Scientist: A phenylalanine sits in a loop of our target, a PqqD family protein from Blautia, just ahead of a strand that a nanobody is modelled to bind.

The target is MKIREGFVIREIGGEILGVATGGAAEDFHGMLVLNETAREIWNGLEAGKSEADILELIVERYDVEEETARKDMKHMIEKMKEAGILIP

The starting nanobody is QVQLVESGGGLVQAGGSLRLSCAASGSVSSNDEVGWYRQAPGKQRELVAAIISEDITFYADSVKGRFTLSRDNAKNTVYLQMNSLKPEDTAVYYCNVKANRDYWGQGTQVTVSS

Numbering runs sequentially along each chain, without an antibody scheme. How do they meet?

Colleague: Every structure and outcome here is a computed view of the interface, not a laboratory finding. That phenylalanine is the target's Phe28. The binder's CDR2 pairs backbone to backbone with the target's Met31, Val33 and Asn35, while CDR1 reaches His75 and Lys79 on a target helix. Each mutant is compared with the incumbent, the best design so far.

Scientist: The binder's Asn31, in CDR1, rests against the target's His75, with a backbone hydrogen bond. Would Asn31 to Asp help or hurt the interaction?

Colleague: Neither, really, by prediction, so the incumbent stays. Asp keeps the same contacts, presumably because its shape is similar and a backbone bond needs no particular side chain.

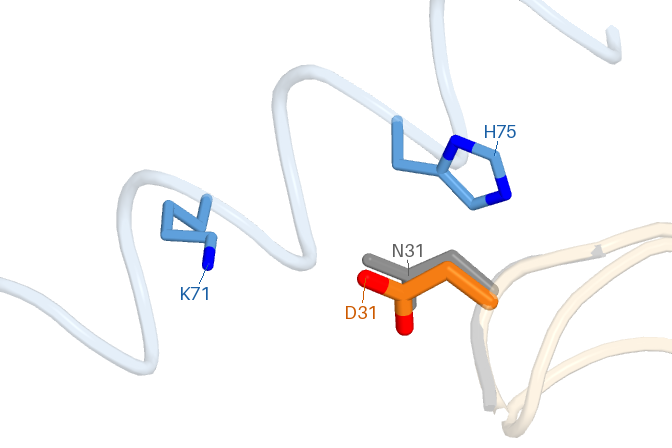
Asn31 to Asp near the target's Lys71 and His75, with the old side chain gray, the new one orange and target residues blue. Only one of the repeated predictions is pictured each time, with dashes for its possible hydrogen bonds; the discussion ignores those that don't recur across predictions.

Scientist: In CDR2, Glu54 lies near the target's similarly charged Asp72, and Phe58 nestles against its Phe28, Gly30 and Leu32. Is Glu54 to Thr with Phe58 to Asn likely to make the binder stickier?

Colleague: No, it is predicted to be far less sticky, and no reliable binding arrangement emerges. A small polar group probably suits that greasy patch poorly, but the two mutations share the result.

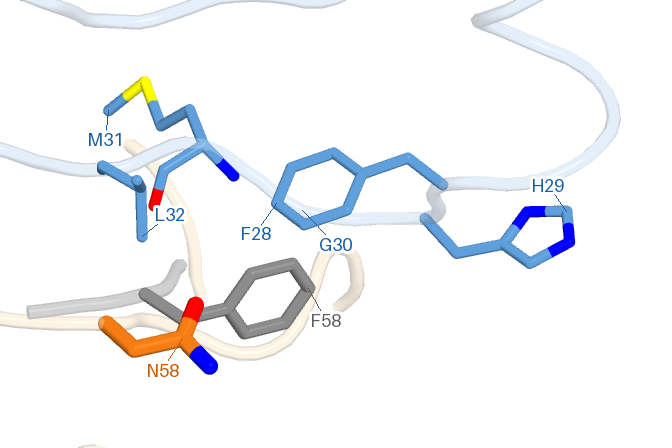
Phe58 to Asn beside the target's Phe28, Gly30 and Leu32.

Scientist: Ser53, also in CDR2, only grazes the target's His75 and Met76. Does Ser53 to Thr give a better or a worse binder?

Colleague: Neither; predicted binding stays comparable, and Ser remains. With its extra methyl group, Thr leans on the target's His75 and Lys79, apparently too little to matter here.

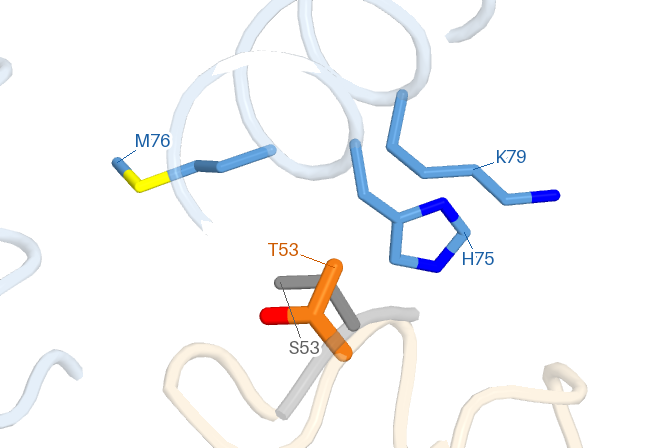
Ser53 to Thr near the target's His75, Met76 and Lys79.

Scientist: CDR2's Thr57 pairs its backbone with the target's Val33. Tyr59 does so with Met31 and also covers Val33. Would Thr57 to Glu with Tyr59 to Ser help or hurt?

Colleague: Hurt, the prediction says. The backbone bonds survive, but the cover over Val33 goes, as does a salt bridge from the binder's framework Lys64 to the target's Glu15. Either the lost ring or the added negative charge could be responsible.

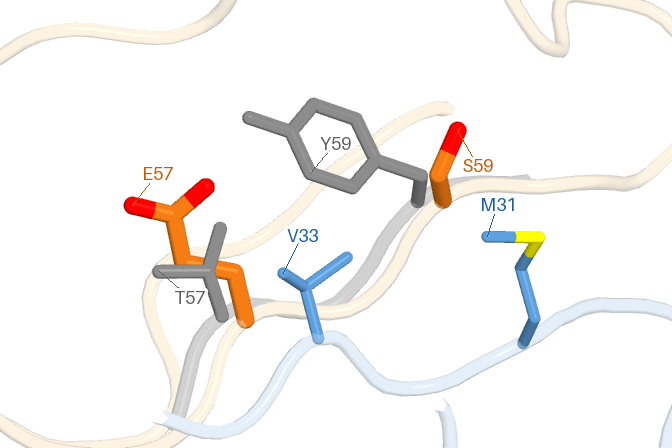
Thr57 to Glu and Tyr59 to Ser beside the target's Met31 and Val33.

Scientist: Is Thr57 to Lys, at that same backbone pairing with the target's Val33, likely to make it stickier?

Colleague: Yes, stickier by prediction, and this mutant becomes the incumbent. The contacts are unchanged, so they don't explain the gain. The target is acidic overall, and a positive charge may be attracted from a distance.

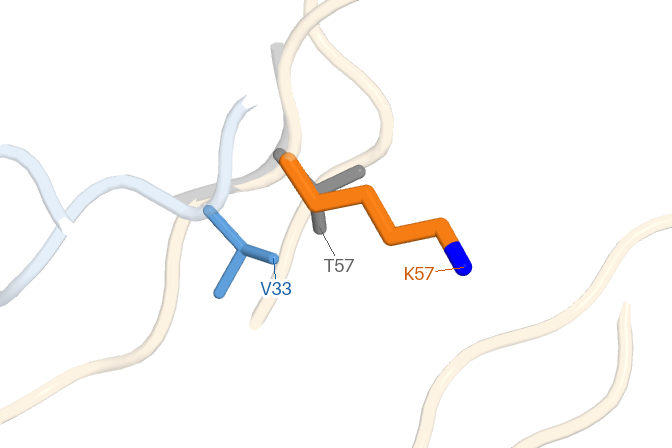
Thr57 to Lys opposite the target's Val33.

Scientist: Lys57 now holds that bond to the target's Val33. Does Lys57 to Val make a better or a worse binder?

Colleague: A much worse one, as modelled. The backbone bond persists, and Val usually favors strands, so geometry offers no obvious explanation. Losing the charge may contribute.

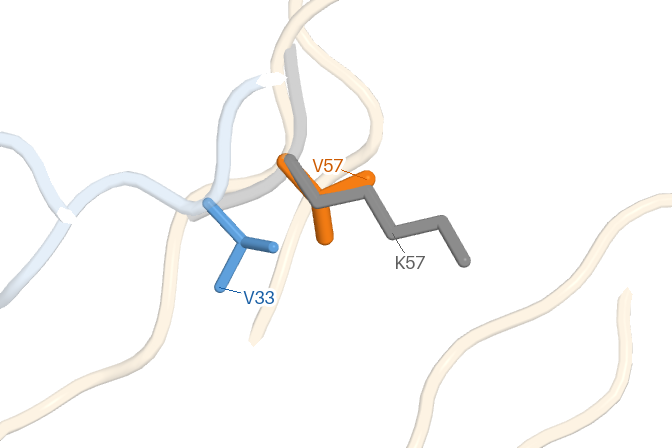
Lys57 to Val opposite the target's Val33.

Scientist: Take Lys57 to Tyr, opposite the target's Val33, with Phe58 to Ile, over its Phe28, Gly30 and Leu32. Would that help or hurt?

Colleague: It is predicted to hurt badly, and the binder can no longer be placed with confidence. A charge and a flat ring are both replaced, and I can't divide the blame from this mutant.

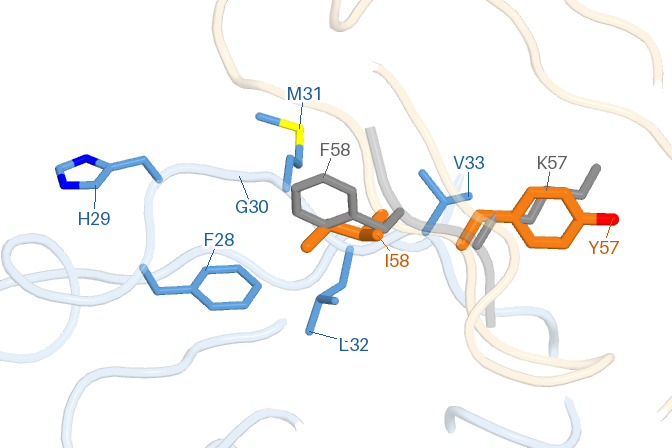
Lys57 to Tyr and Phe58 to Ile along the target's Phe28 to Val33 stretch.

Scientist: CDR2's Asp55 hydrogen bonds to the target's Asn35 through backbone and side chain, touches Asn35 and Ala38, and sits near the negative Asp72. Is Asp55 to Asn, with Phe58 to Leu on the Phe28 patch, likely to be stickier?

Colleague: No, predicted binding is about unchanged, so neither is kept. Asn preserves Asp's bonds and packing without the charge repulsion. Leu covers the same patch plus the target's Met31, while the binder's Lys64 loses its salt bridge. Gains and losses may be cancelling.

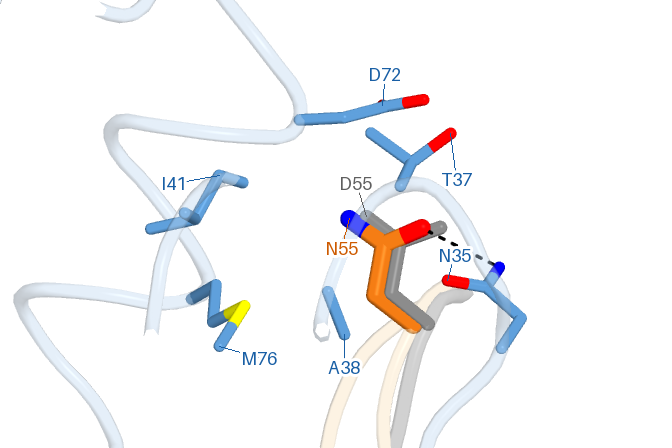
Asp55 to Asn among the target's Asn35, Ala38 and Asp72.

Scientist: Does Asp55 to Ala, at that contact with the target's Asn35 and Ala38, give a better or a worse binder?

Colleague: A worse binder, computationally. Only the backbone bond to Asn35 remains. The side chain's hydrogen bond and packing seem worth more than relief from the target's Asp72.

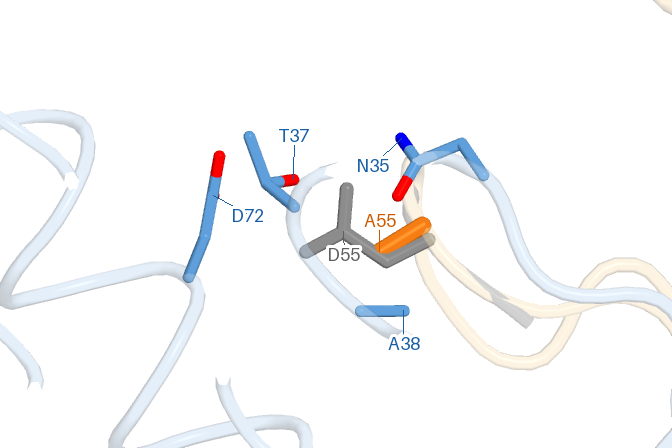
Asp55 to Ala near the target's Asn35, Ala38 and Asp72.

Scientist: Would Phe58 to Leu alone help or hurt, where the ring meets the target's Phe28, Gly30 and Leu32?

Colleague: Hurt, according to the model. Leu reaches the same residues, but perhaps fits less well than a flat ring over glycine and beside another aromatic. That suggests Asn55 offsets a cost in the double mutant.

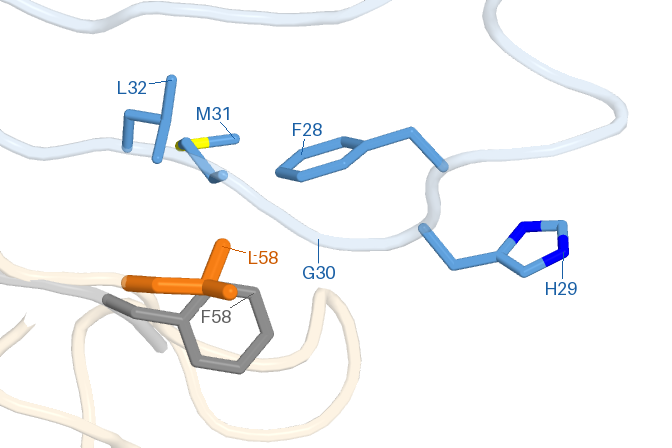
Phe58 to Leu beside the target's Phe28, Gly30 and Leu32.

Scientist: Glu33, in CDR1, forms a salt bridge with the target's Lys79. Is Glu33 to Val likely to make the binder stickier?

Colleague: No, far less sticky is the prediction. Val touches Lys79 but cannot pair with its charge, which probably explains the drop. The binder's Asp55 is no longer close to the target's Asp72, yet that doesn't rescue it.

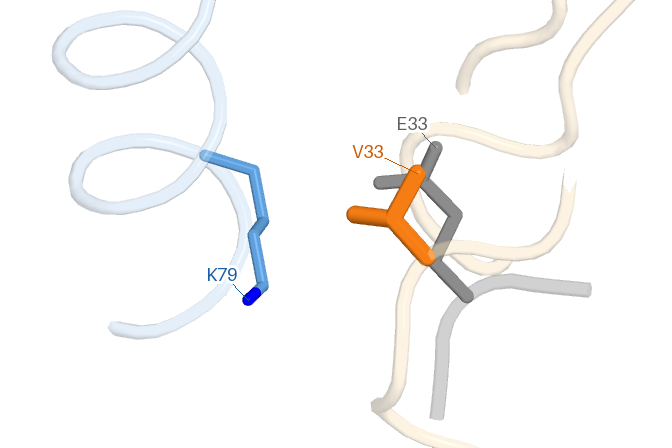
Glu33 to Val beside the target's Lys79.

Scientist: Tyr59 bonds to the backbone of the target's Met31 and lies over Val33. Is Tyr59 to Gly a better or a worse binder?

Colleague: Much worse, by prediction. The backbone bond holds, and the binder's Asp61 gains a backbone bond and packing with the target's His29. But the Val33 contact and Lys64's bridge to the target's Glu15 disappear, as with Ser59. The ring may brace this end of the interface, and glycine may loosen the strand.

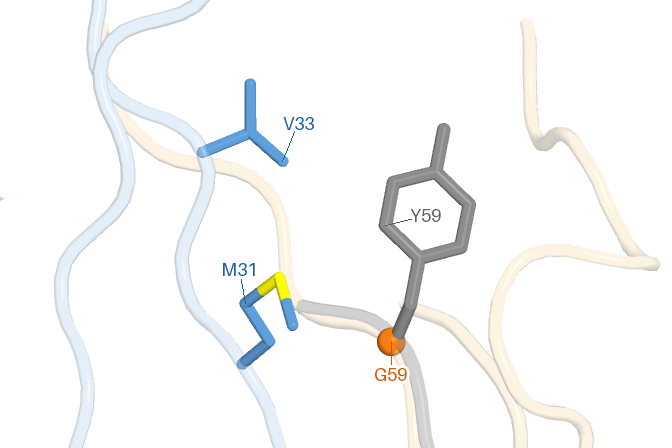
Tyr59 to Gly beside the target's Met31 and Val33.

Scientist: Would Phe58 to Met help or hurt on the target's Phe28, Gly30 and Leu32 patch?

Colleague: The model expects it to hurt a great deal. Met keeps Phe28 and Leu32 but loses Gly30. Being hydrophobic seems insufficient without the ring's broad, rigid face.

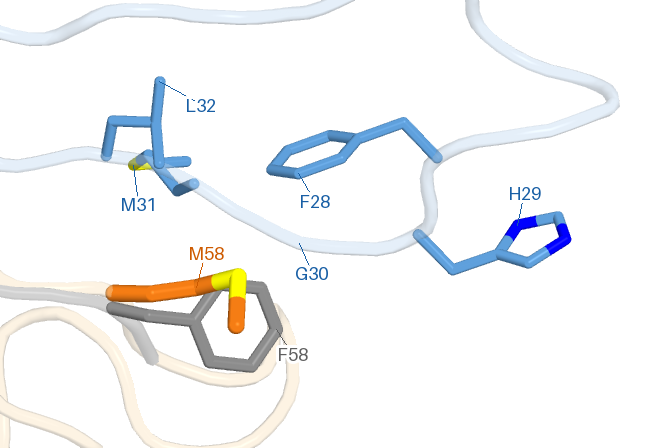
Phe58 to Met beside the target's Phe28, Gly30 and Leu32.

Scientist: Glu54 still sits close to the target's Asp72. Is Glu54 to Pro likely to make the binder stickier?

Colleague: Yes, it is predicted to be stickier, and Pro54 joins Lys57 in the incumbent. Pro only brushes the target's Asn35, Asp72 and His75. The gain plausibly comes from removing repulsion, and perhaps from stiffening the CDR2 turn.

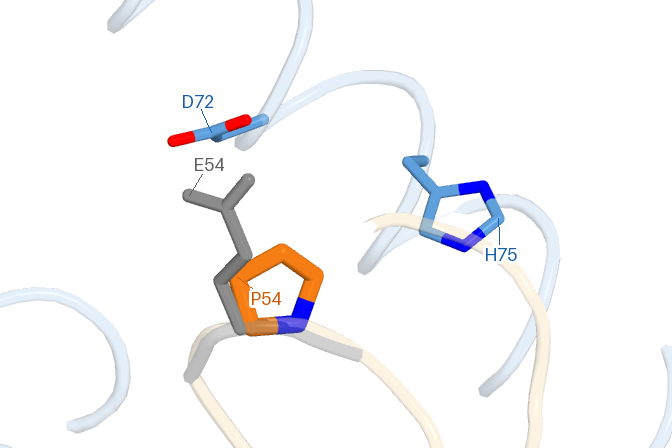
Glu54 to Pro near the target's Asp72 and His75.

Scientist: Now combine Asn31 to Asp, at the target's His75, with Asp55 to Ala, at its Asn35 and Ala38. A better or a worse binder?

Colleague: Worse, as computed. Ala55 again keeps only its backbone bond. Asp31 loses His75 and lands near the target's negative Asp72, while the binder's Ser53 settles against His75. Ala55 is unfavorable alone in the earlier background, so it may suffice, though Asp31 could contribute.

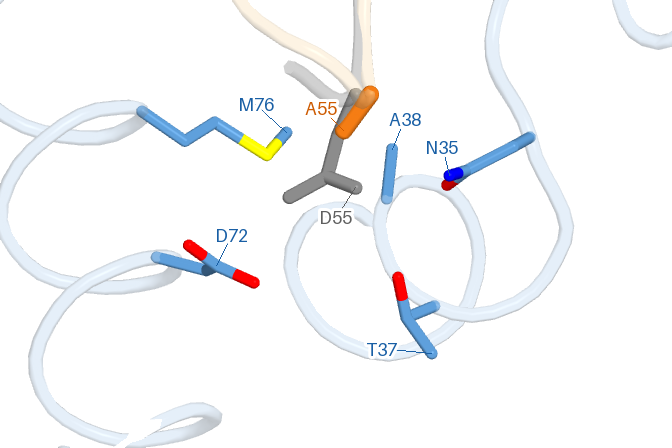
Asp55 to Ala near the target's Asn35, Asp72 and Met76.

Scientist: Would Lys57 to Tyr by itself help or hurt at the backbone pairing with the target's Val33?

Colleague: It is expected to hurt. The pairing stays, but the ring finds no new partner, and the binder's Asp55 slips off the target's Ala38. Once more, an uncharged residue falls short of Lys.

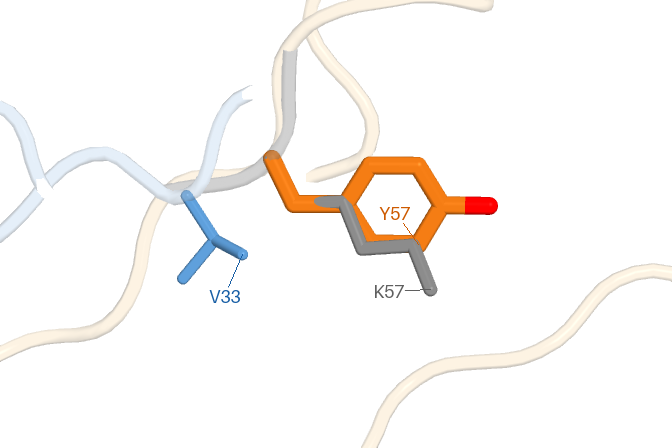
Lys57 to Tyr opposite the target's Val33.

Scientist: Is Lys57 to Arg, across from the same target Val33, likely to be stickier?

Colleague: No, likely unchanged in the prediction, so Lys stays. Arg makes the same backbone bond. Their equivalence supports a preference for a long, positive side chain, although neither shows a salt bridge.

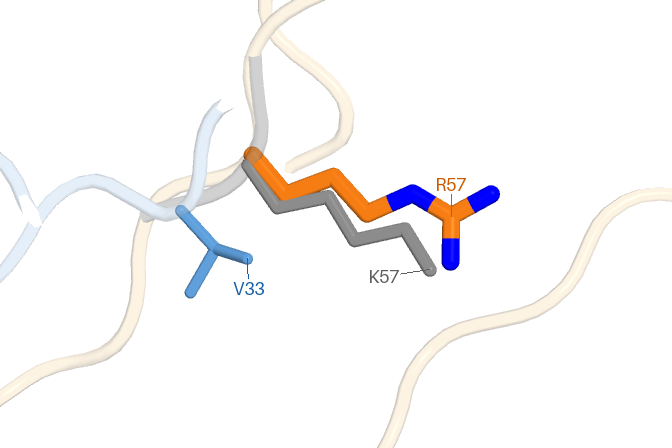
Lys57 to Arg opposite the target's Val33.

Scientist: Ser53 skims the target's His75 and Met76, and Asp55 holds its Asn35 and touches Ala38, close to Asp72. Does Ser53 to Thr with Asp55 to Ser give a better or a worse binder?

Colleague: A better binder, by prediction, and both enter the incumbent. Thr53 presses against His75 and Lys79. Ser55 gives up some packing but sheds the negative charge while keeping the side-chain hydrogen bond to Asn35 that Ala lacks. Thr53 alone is neutral in the starting design, but Ser55 is never seen alone, so the credit belongs to the pair.

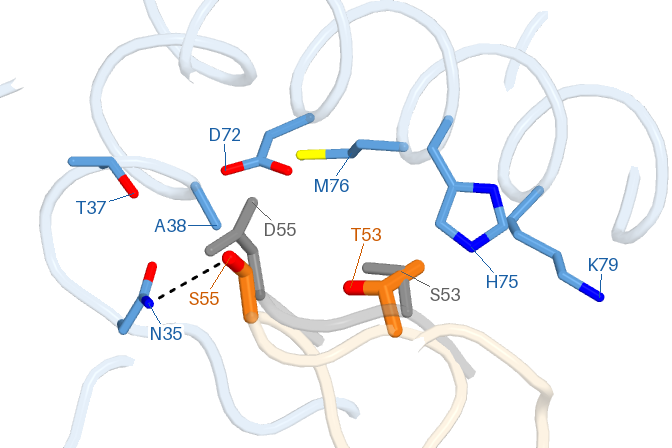
Ser53 to Thr and Asp55 to Ser near the target's Asn35, Asp72, His75 and Lys79.

Scientist: Would Glu33 to Asp help or hurt, given Glu's salt bridge to the target's Lys79?

Colleague: Hurt, and severely, in the prediction. Asp keeps the bridge and even adds a hydrogen bond to the target's His75, but the binder's Thr53 loses contact with Lys79. The shorter side chain may draw that lysine out of position, though the contacts hardly explain so large a drop.

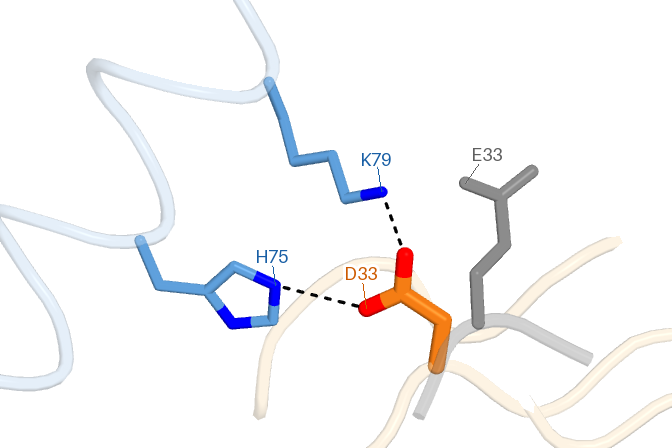
Glu33 to Asp beside the target's His75 and Lys79.

Scientist: Which design comes out best overall?

Colleague: The one carrying Ser53 to Thr, Glu54 to Pro, Asp55 to Ser and Thr57 to Lys. It is predicted to bind far better than the start, with a confidently modelled interface.

Its sequence is QVQLVESGGGLVQAGGSLRLSCAASGSVSSNDEVGWYRQAPGKQRELVAAIITPSIKFYADSVKGRFTLSRDNAKNTVYLQMNSLKPEDTAVYYCNVKANRDYWGQGTQVTVSS

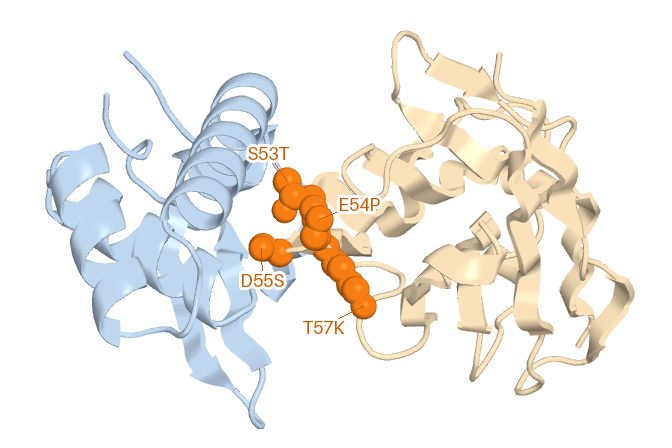
The final complex, with the target pale blue, the binder pale orange and the side chains that differ from the start as orange spheres.

Scientist: So what does this target want from a binder?

Colleague: The predictions favor a CDR2 whose backbone at positions 55, 57 and 59 pairs with the target's Asn35, Val33 and Met31. Along it, they favor Phe58 against the target's Phe28, Gly30 and Leu32, Tyr59 over its Val33, and Lys or Arg at 57. The binder's Ile56 on the target's Leu32 and Met76, Ile52 on Lys79, and Lys64 paired with Glu15 also contribute contacts, though none is varied.

Toward the helix, they favor Glu33, with its full reach to the target's Lys79, and Thr53 alongside. Near the target's Asp72 they favor uncharged residues: Pro at 54, and at 55 a small polar side chain that can hydrogen bond to Asn35. They argue against crowding Asp72 with negative charge, shortening or neutralizing Glu33, stripping position 55 to Ala, and giving up the positive charge at 57 or the rings at 58 and 59.